The target was a DUF4242 domain-containing protein from Bdellovibrionales.

Target sequence: MPKYVIERNIPGAGQMSETEWQQGSQKSCDVLREMGPAVQWVESYVTDDKVYCVYYAENEGLVSEHAQKAGFPADKISRVRRMIDPTTAEFNQPMGTKSQTTETQMRQ

Starting nanobody, numbered sequentially rather than by an antibody scheme: QVQLQESGGGLVQAGGSLRLSCVASGRIDDNDWLVWFRQAPGKERKFVAAIWDVMKGYAESVKGRFTISRDNAKNTVHLQMNSLKPEDTAVYYCHSYNGPTLEEYWGKGTQVTVSS

Predicted complex (target, then binder):
């Protein structure tokens, strides 16, 4: 199932209480229950004025439909093409010869 | 084009109350994020309160004293300010943000002055 990152501009998000975020989260969960398993909320990161949400969904349209039904802004919906982390920086450079594998990438 | 017009500012004694209103010239729907900001002279604009759908949020400095509400029939958002303090003195700005269209608008502000 494709993964999406949604950017939401929410002025004052970092100053809203746990109670308000519980209510917003409940609204999201209620809409997801109605829509079924083709769209799944993974996690969200609340910053000062923006929320970054991570979803699995069969298509972008389901992410948009969830936002519309819940009343959330969906300023940008981006399909995840690749995940990278510090281990991605590890590169085994063969000495001018062809390599069949990048054997050392996960030895750290 | 949406225009926002604040009203209800003025001079008030500490401990007093004011009610701010912000009227939109249309194109505000139920999914608009409606926000009050304030700016004291020489300082950055700061979040005060927001309302969207059923959720309300407040800056810690105003929680319990200020209440945000909206009247959808009149395209109006209100800020009830009780137990006012001199540090509440600022220009108060109304802000609207529509998620589906990504359009945002600002009012010109209304002055609130709280005397000690």
């Amino acid at each position: 199932m494709p993964k999406y990152v949604i950017e939401r501009n929410i002025p004052g998000a970092g100053q809203m209480s746990e109670t308000e975020w519980q209510q917003g989260s409940q609204k999201s969960c209620d809409v997801l229950r109605e829509m079924g398993p083709a769209v799944q909320w993974v996690e969200s990161y609340v910053t000062d004025d923006k929320v970054y949400c991570v979803y699995y969904a069969e298509n972008e349209g389901l992410v948009s439909e969830h936002a519309q039904k819940a009343g959330f802004p969906a300023d940008k919906i981006s399909r995840v093409r690749r995940m990278i982390d510090p281990t991605t920086a590890e590169f085994n450079q063969p000495m001018g010869t062809k390599s069949q594998t990048t054997e050392t990438q996960m030895r750290q | 084009q949406v225009q926002l017009q604040e009203s209800g500012g003025g001079l008030v004694q500490a401990g007093g109350s004011l009610r701010l209103s912000c009227v939109a010239s249309g194109r505000i729907d139920d999914n608009d994020w409606l926000v009050w900001f304030r700016q004291a002279p020489g300082k950055e604009r700061k979040f005060v309160a927001a309302i969207w759908d059923v959720m309300k949020g407040y800056a810690e400095s105003v929680k319990g004293r200020f209440t945000i509400s909206r009247d959808n029939a009149k395209n109006t958002v209100h800020l009830q300010m009780n137990s006012l303090k001199p540090e509440d003195t600022a220009v108060y700005y109304c802000h609207s943000y529509n998620g589906p269209t990504l359009e945002e608008y600002w009012g010109k502000g209304t002055q609130v002055t709280v005397s000690s």

None of these binders was made or assayed, so every structure and every effect on binding is a prediction.

The first round changed the binder's Tyr97, in CDR3, to Arg, and this was predicted to strengthen binding. Tyrosine had rested against the target's Asn9 and Pro73 and hydrogen-bonded to its Asp75. Arginine instead formed a salt bridge with Asp75 and a hydrogen bond to the Asn9 backbone. A positive charge probably suited that acidic neighbour better, and this design became the incumbent, the basis for further substitutions.

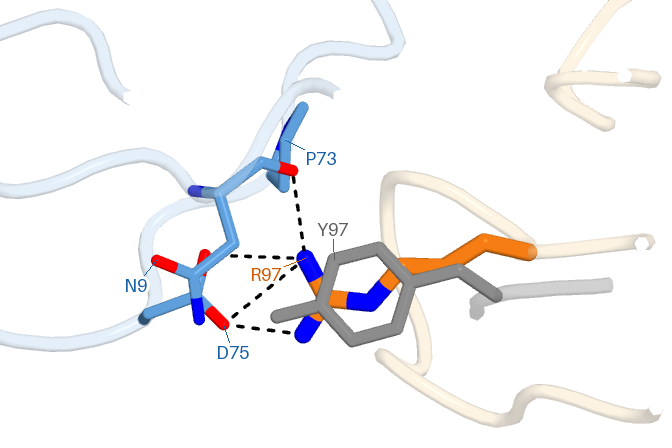
Tyr97 to Arg, with the old side chain in gray, the new one in orange, and target residues Asn9, Pro73 and Asp75 in blue. Dashes in these pictures mark polar contacts in a single prediction; a bond that most other predictions lack is treated as absent in the text.

Round two took Gly99, also in the binder's CDR3, to Glu, which was predicted to be severely damaging. Glycine had lain lightly against the target's Gly71, Phe72 and Pro73, whereas glutamate only grazed its Asn9. The whole nanobody shifted, and despite some new contacts, the salt bridge from binder Asp53 to target Lys27 broke. The original arrangement apparently could not accommodate glutamate.

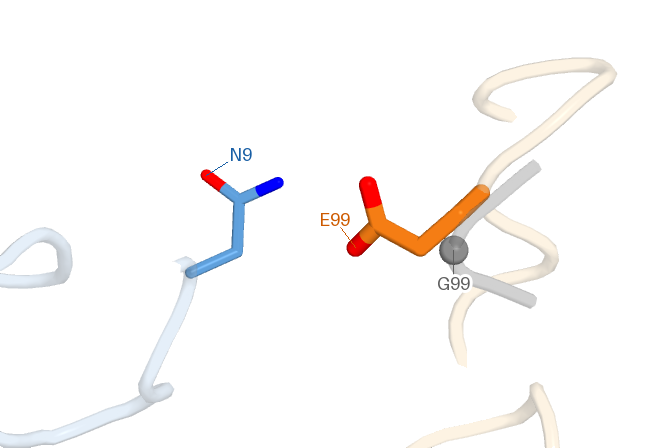
Gly99 to Glu near target Asn9, with the old binder laid onto the new pose.

In round three, Gly99 to Leu was predicted to weaken binding. Leucine pressed more fully against the target's Gly71, Phe72 and Pro73, but binder Pro100 left Gly71, and the backbone of binder Lys56 lost its hydrogen bond to target Glu20. The added packing seemed to cost more than it returned.

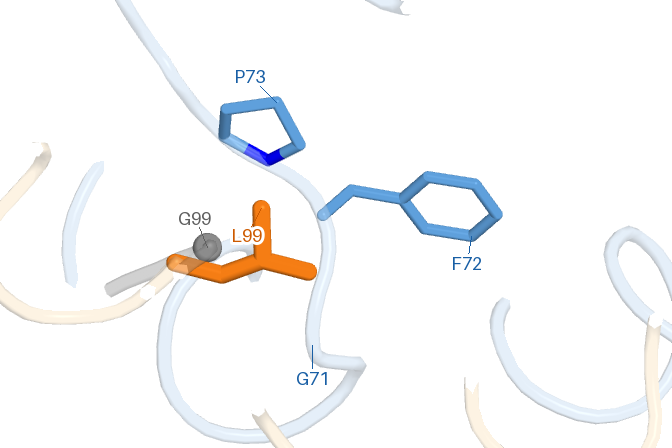
Gly99 to Leu beside target Gly71, Phe72 and Pro73.

Round four combined Tyr58 to Phe and Ala59 to Leu in CDR2 with Pro100 to Leu in CDR3, a set predicted to be damaging. Both CDR2 positions still only brushed the target's Gln15. Proline had touched target Gln68 and Gly71, and leucine kept just Gln68. That loss may have mattered, though the three effects could not be separated.

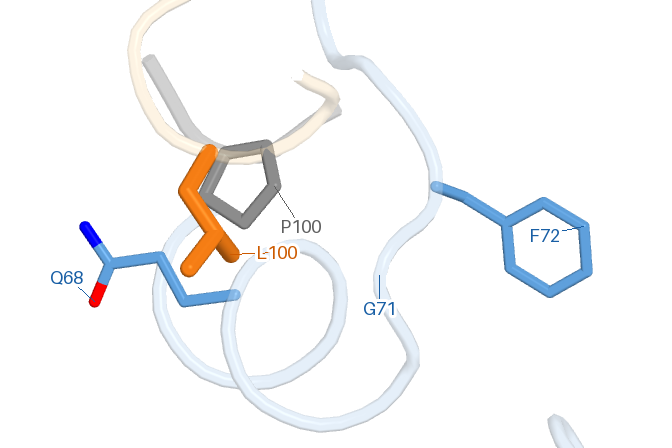
Pro100 to Leu with target Gln68, Gly71 and Phe72.

Gly99 to Met, in round five, was predicted to weaken binding. Methionine settled onto the target's Gly71, Phe72 and Pro73, while the binder's Trp52 and Pro100 both lost their hold on Gly71. Even a flexible side chain appeared to crowd out its neighbours.

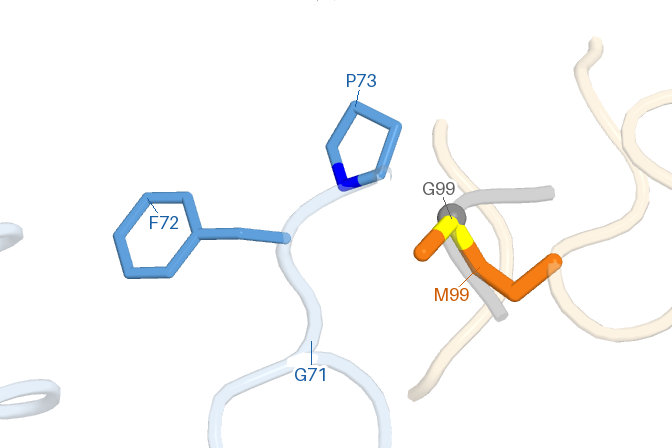
Gly99 to Met beside target Gly71, Phe72 and Pro73.

Round six changed the binder's Tyr58 to Thr and was predicted to be advantageous. Either residue made only glancing contact with target Gln15, and the backbone hydrogen bond from binder Lys56 to target Glu20 disappeared, so the contacts did not explain the gain. Thr58 joined Arg97 in the incumbent.

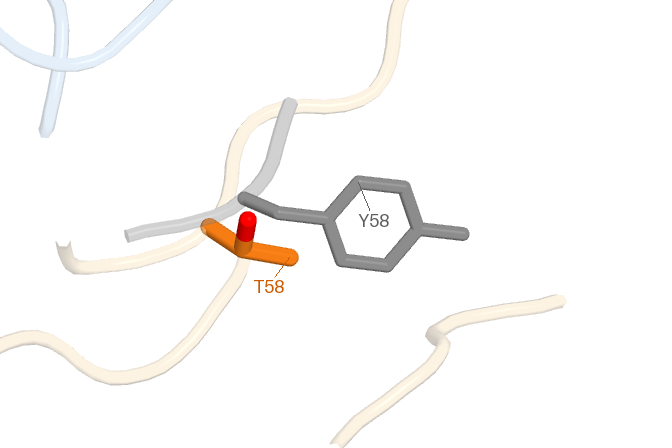
Tyr58 to Thr, with no target residue close enough to be drawn.

In round seven, Thr58 to Gln was predicted to be tolerated, leaving binding about the same. The longer polar side chain still only skimmed target Gln15, as might be expected at the edge of an interface. The incumbent kept threonine.

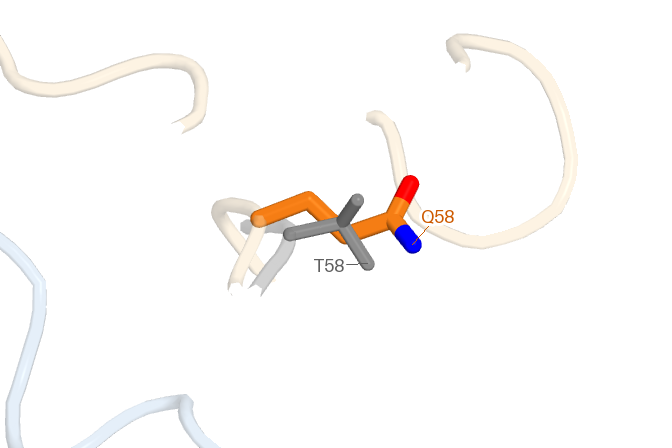
Thr58 to Gln, with no target residue near enough to appear.

Round eight took the binder's Arg97 to Ser, and binding was predicted to weaken greatly. The salt bridge to target Asp75 and the hydrogen bond to the target's Asn9 backbone both vanished, and serine found no lasting partner. It was presumably too short to reach, and new packing elsewhere did not compensate.

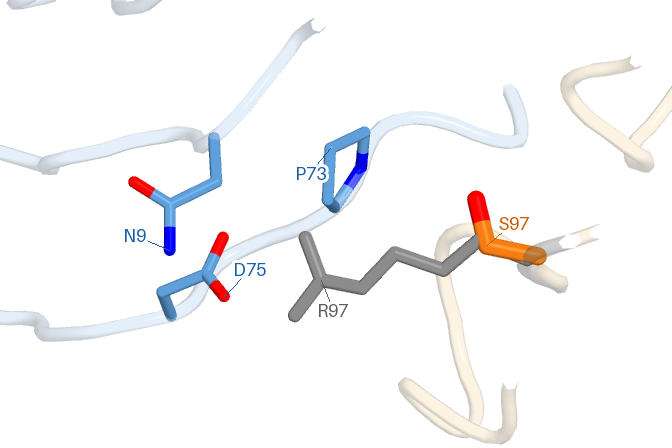
Arg97 to Ser with target Asn9, Pro73 and Asp75.

Ala59 to Leu, Gly99 to Ser and Pro100 to Ala came together in round nine and were predicted to be damaging. Binder position 59 stayed marginal. Serine lay against the target's Gly71, Phe72 and Pro73 and hydrogen-bonded to the Gly71 backbone, but alanine gave up proline's packing on target Gln68 and Gly71. Losing the ring may have outweighed the new bond, although no substitution was isolated.

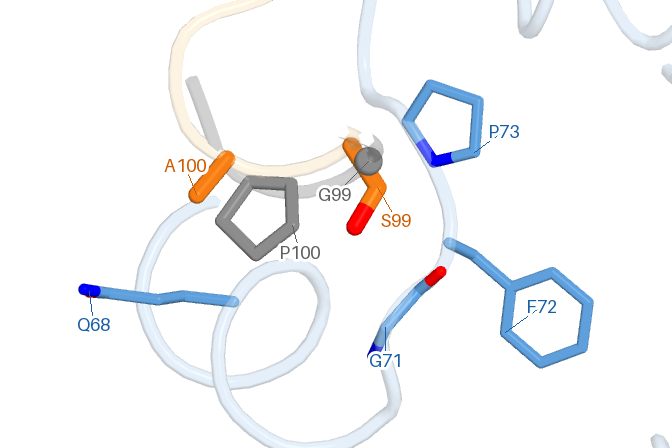
Gly99 to Ser and Pro100 to Ala with target Gln68, Gly71, Phe72 and Pro73.

Round ten changed Leu102, in the binder's CDR3, to Ile, which was predicted to weaken binding. Leucine had spanned the target's Pro73 and Asp75, and isoleucine reached only Pro73. The two are equal in size but branch at different carbons, so shape was the likely cause.

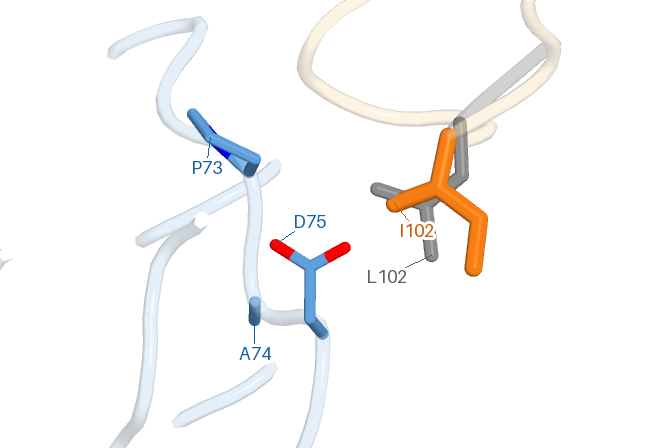
Leu102 to Ile with target Pro73, Ala74 and Asp75.

In round eleven, Leu102 to Phe was predicted to be highly damaging. The ring kept target Pro73 but exchanged Asp75 for Ala74. Backbone hydrogen bonds gained in the binder's CDR2 did not offset the change, suggesting that a flat ring fitted this spot less well than leucine.

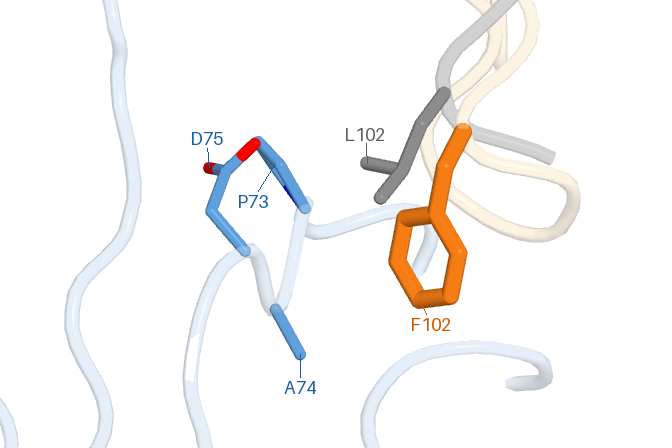
Leu102 to Phe with target Pro73, Ala74 and Asp75.

Round twelve brought Val35 to Tyr in CDR1, with Asp53 to Tyr and Val54 to Ser in CDR2, and together they were predicted to strengthen binding greatly. Tyr35 sat against target Pro11, as valine had, but aromatic rings offer proline a broader surface. Tyr53 replaced a salt bridge to target Lys27 with packing against that lysine, and Ser54 replaced packing on target Gln23 with a hydrogen bond.

Elsewhere, the binder's Trp33, Met55 and Lys56 gained contacts with the target's Phe72, Met16 and Glu20, respectively, while binder Glu60 lost a backbone hydrogen bond to target Gln15. The credit belonged to the group, and all three substitutions entered the incumbent.

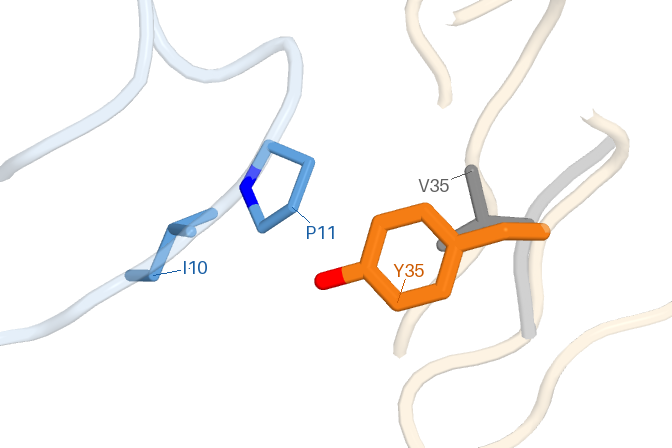
Val35 to Tyr with target Ile10 and Pro11.

Round thirteen tried Leu102 to Phe on this new incumbent, where it was predicted to weaken binding. The ring now lay against the target's Ala67, Gln68, Phe72 and Pro73, again leaving Asp75. Binder Pro100 lost its packing, and binder Trp52 lost its hydrogen bond to the target's Gly71 backbone. Phenylalanine seemed to win its contacts at its neighbours' expense.

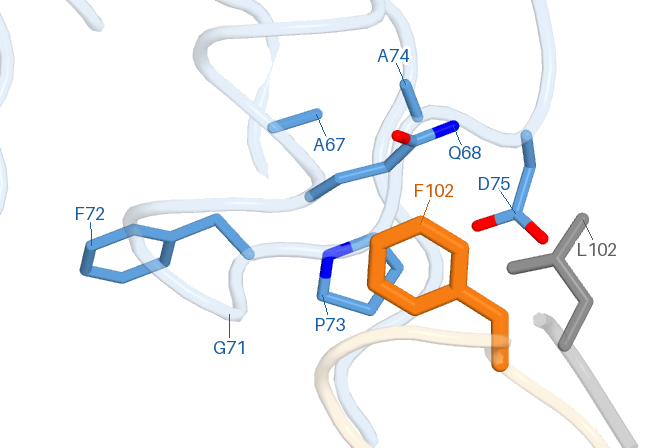
Leu102 to Phe amid target residues including Ala67, Gln68, Phe72, Pro73 and Asp75.

For round fourteen, the binder's Tyr35 to Ser, the prediction was a sharp weakening of binding. Tyrosine had covered target Pro11, whereas serine made no stable contact. This argued for a substantial packing side chain here, without showing how much tyrosine had added over valine.

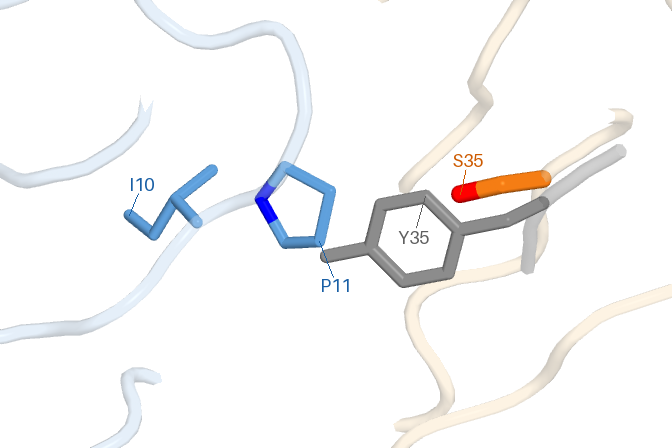
Tyr35 to Ser with target Ile10 and Pro11.

Round fifteen combined Thr58 to Gln, Arg97 to Lys and Gly99 to Asn, and was predicted to be very damaging. Gln58 stayed peripheral, as when it had been tolerated alone. Lysine kept the salt bridge to target Asp75 but lacked arginine's bond to the Asn9 backbone. Asparagine touched the target only faintly, while binder Trp52 came off target Lys27 and binder Pro100 came off target Gly71. Either CDR3 substitution, or both, could have been responsible.

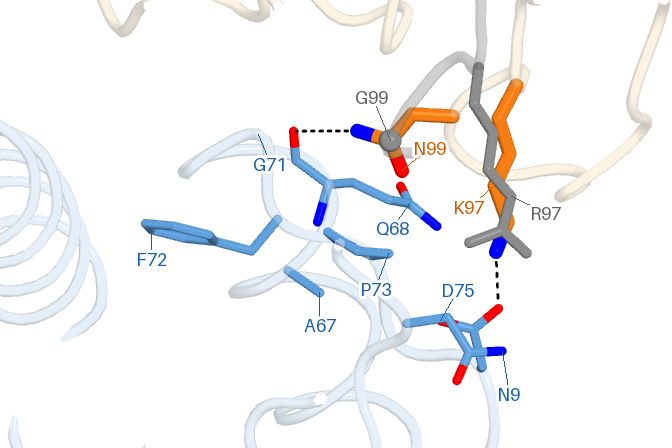
Arg97 to Lys and Gly99 to Asn amid target residues including Asn9, Gln68, Gly71 and Asp75.

Gly99 to Arg, in round sixteen, was predicted to weaken binding severely. Glycine had skirted the target from Gly71 to Ala74, but with arginine the complex could not be modelled reliably, leaving no contacts to interpret. A shortage of room would fit the earlier results at this position.

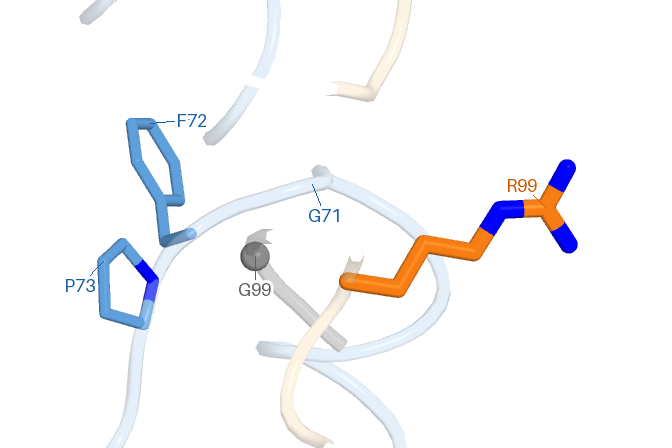
Gly99 to Arg with target Gly71, Phe72 and Pro73.

Round seventeen joined Ser54 to Gly and Lys56 to Arg, both in CDR2, with Leu102 to Phe, and the trio was predicted to be strongly damaging. Glycine lost the hydrogen bond to target Gln23, while arginine preserved the backbone bond to target Glu20. Phenylalanine again left target Asp75, with the same losses at binder Trp52 and Pro100 as in round thirteen. It probably explained part of the decline, and the CDR2 changes may have added the rest.

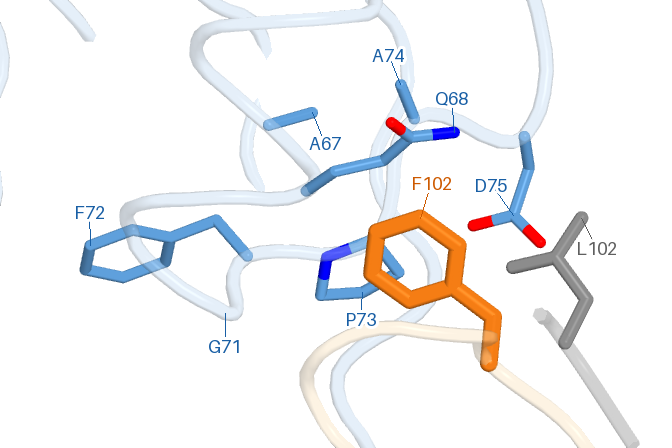
Leu102 to Phe amid target residues including Ala67, Gln68, Gly71, Phe72 and Pro73.

In round eighteen, the binder's Ser54 to Ala was predicted to be tolerated, with essentially no change. Alanine leaned on target Gln23 where serine had hydrogen-bonded to it, which suggested that the bond itself was dispensable. Serine stayed in the incumbent.

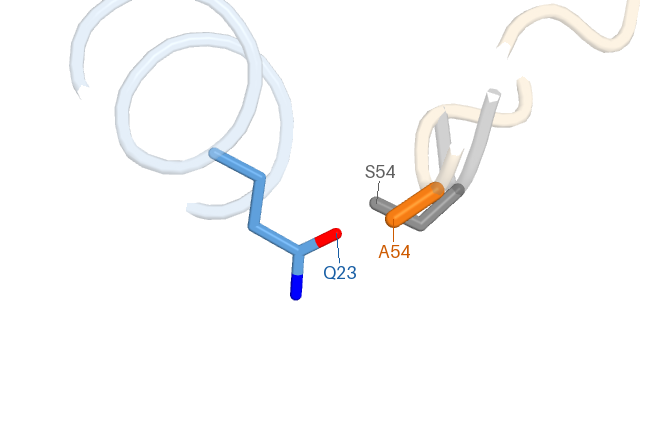
Ser54 to Ala beside target Gln23.

Round nineteen applied Leu102 to Ile to the current incumbent, and binding was predicted to weaken markedly. This time isoleucine held target Asp75 and lost Pro73, the reverse of round ten. In neither setting did it span both, as leucine did, which may be why it fared poorly.

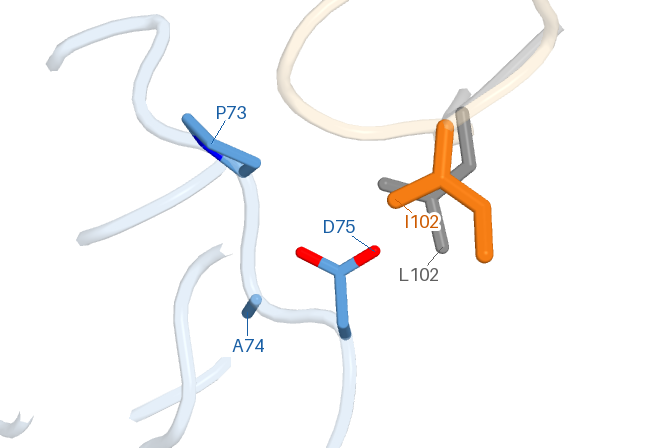
Leu102 to Ile beside target Pro73, Ala74 and Asp75.

The best design overall was therefore the incumbent from round twelve, carrying Val35 to Tyr, Asp53 to Tyr, Val54 to Ser, Tyr58 to Thr and Tyr97 to Arg. It was predicted to bind far more strongly than the starting nanobody, and its interface was modelled with confidence.

Final sequence: QVQLQESGGGLVQAGGSLRLSCVASGRIDDNDWLYWFRQAPGKERKFVAAIWYSMKGTAESVKGRFTISRDNAKNTVHLQMNSLKPEDTAVYYCHSRNGPTLEEYWGKGTQVTVSS

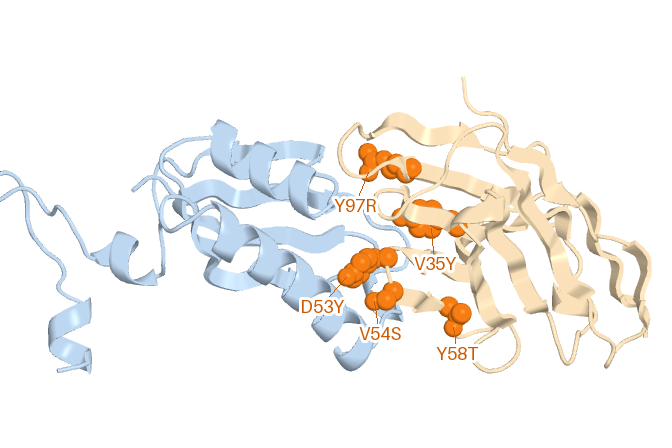
The whole final complex, with the target in pale blue, the binder in pale orange and the side chains that differ from the start as orange spheres.

The predictions favored a binder that met this target with a largely aromatic surface. The binder's Tyr35, Phe37 and Phe47 gathered around target Pro11, its Trp33 and Trp52 covered the target from Gly71 to Pro73, and its Trp52 and Tyr53 lay against target Lys27. Binder Met55 added packing on the target's Met16, Glu20 and Trp21. Of these positions, only 35 was varied alone, and there tyrosine was strongly preferred to serine.

In CDR3, the predictions favored arginine at 97, reaching both the target's Asp75 and its Asn9 backbone, glycine at 99, and leucine at 102, spanning target Pro73 and Asp75. Proline at 100 seemed worth keeping, though it was changed only in combinations. CDR2 allowed more freedom, with serine or alanine at 54 and threonine or glutamine at 58. The things to avoid were serine at 35 or 97, added bulk at 99, and isoleucine or phenylalanine at 102, since in these models a new contact was seldom worth dislodging the neighbouring ones.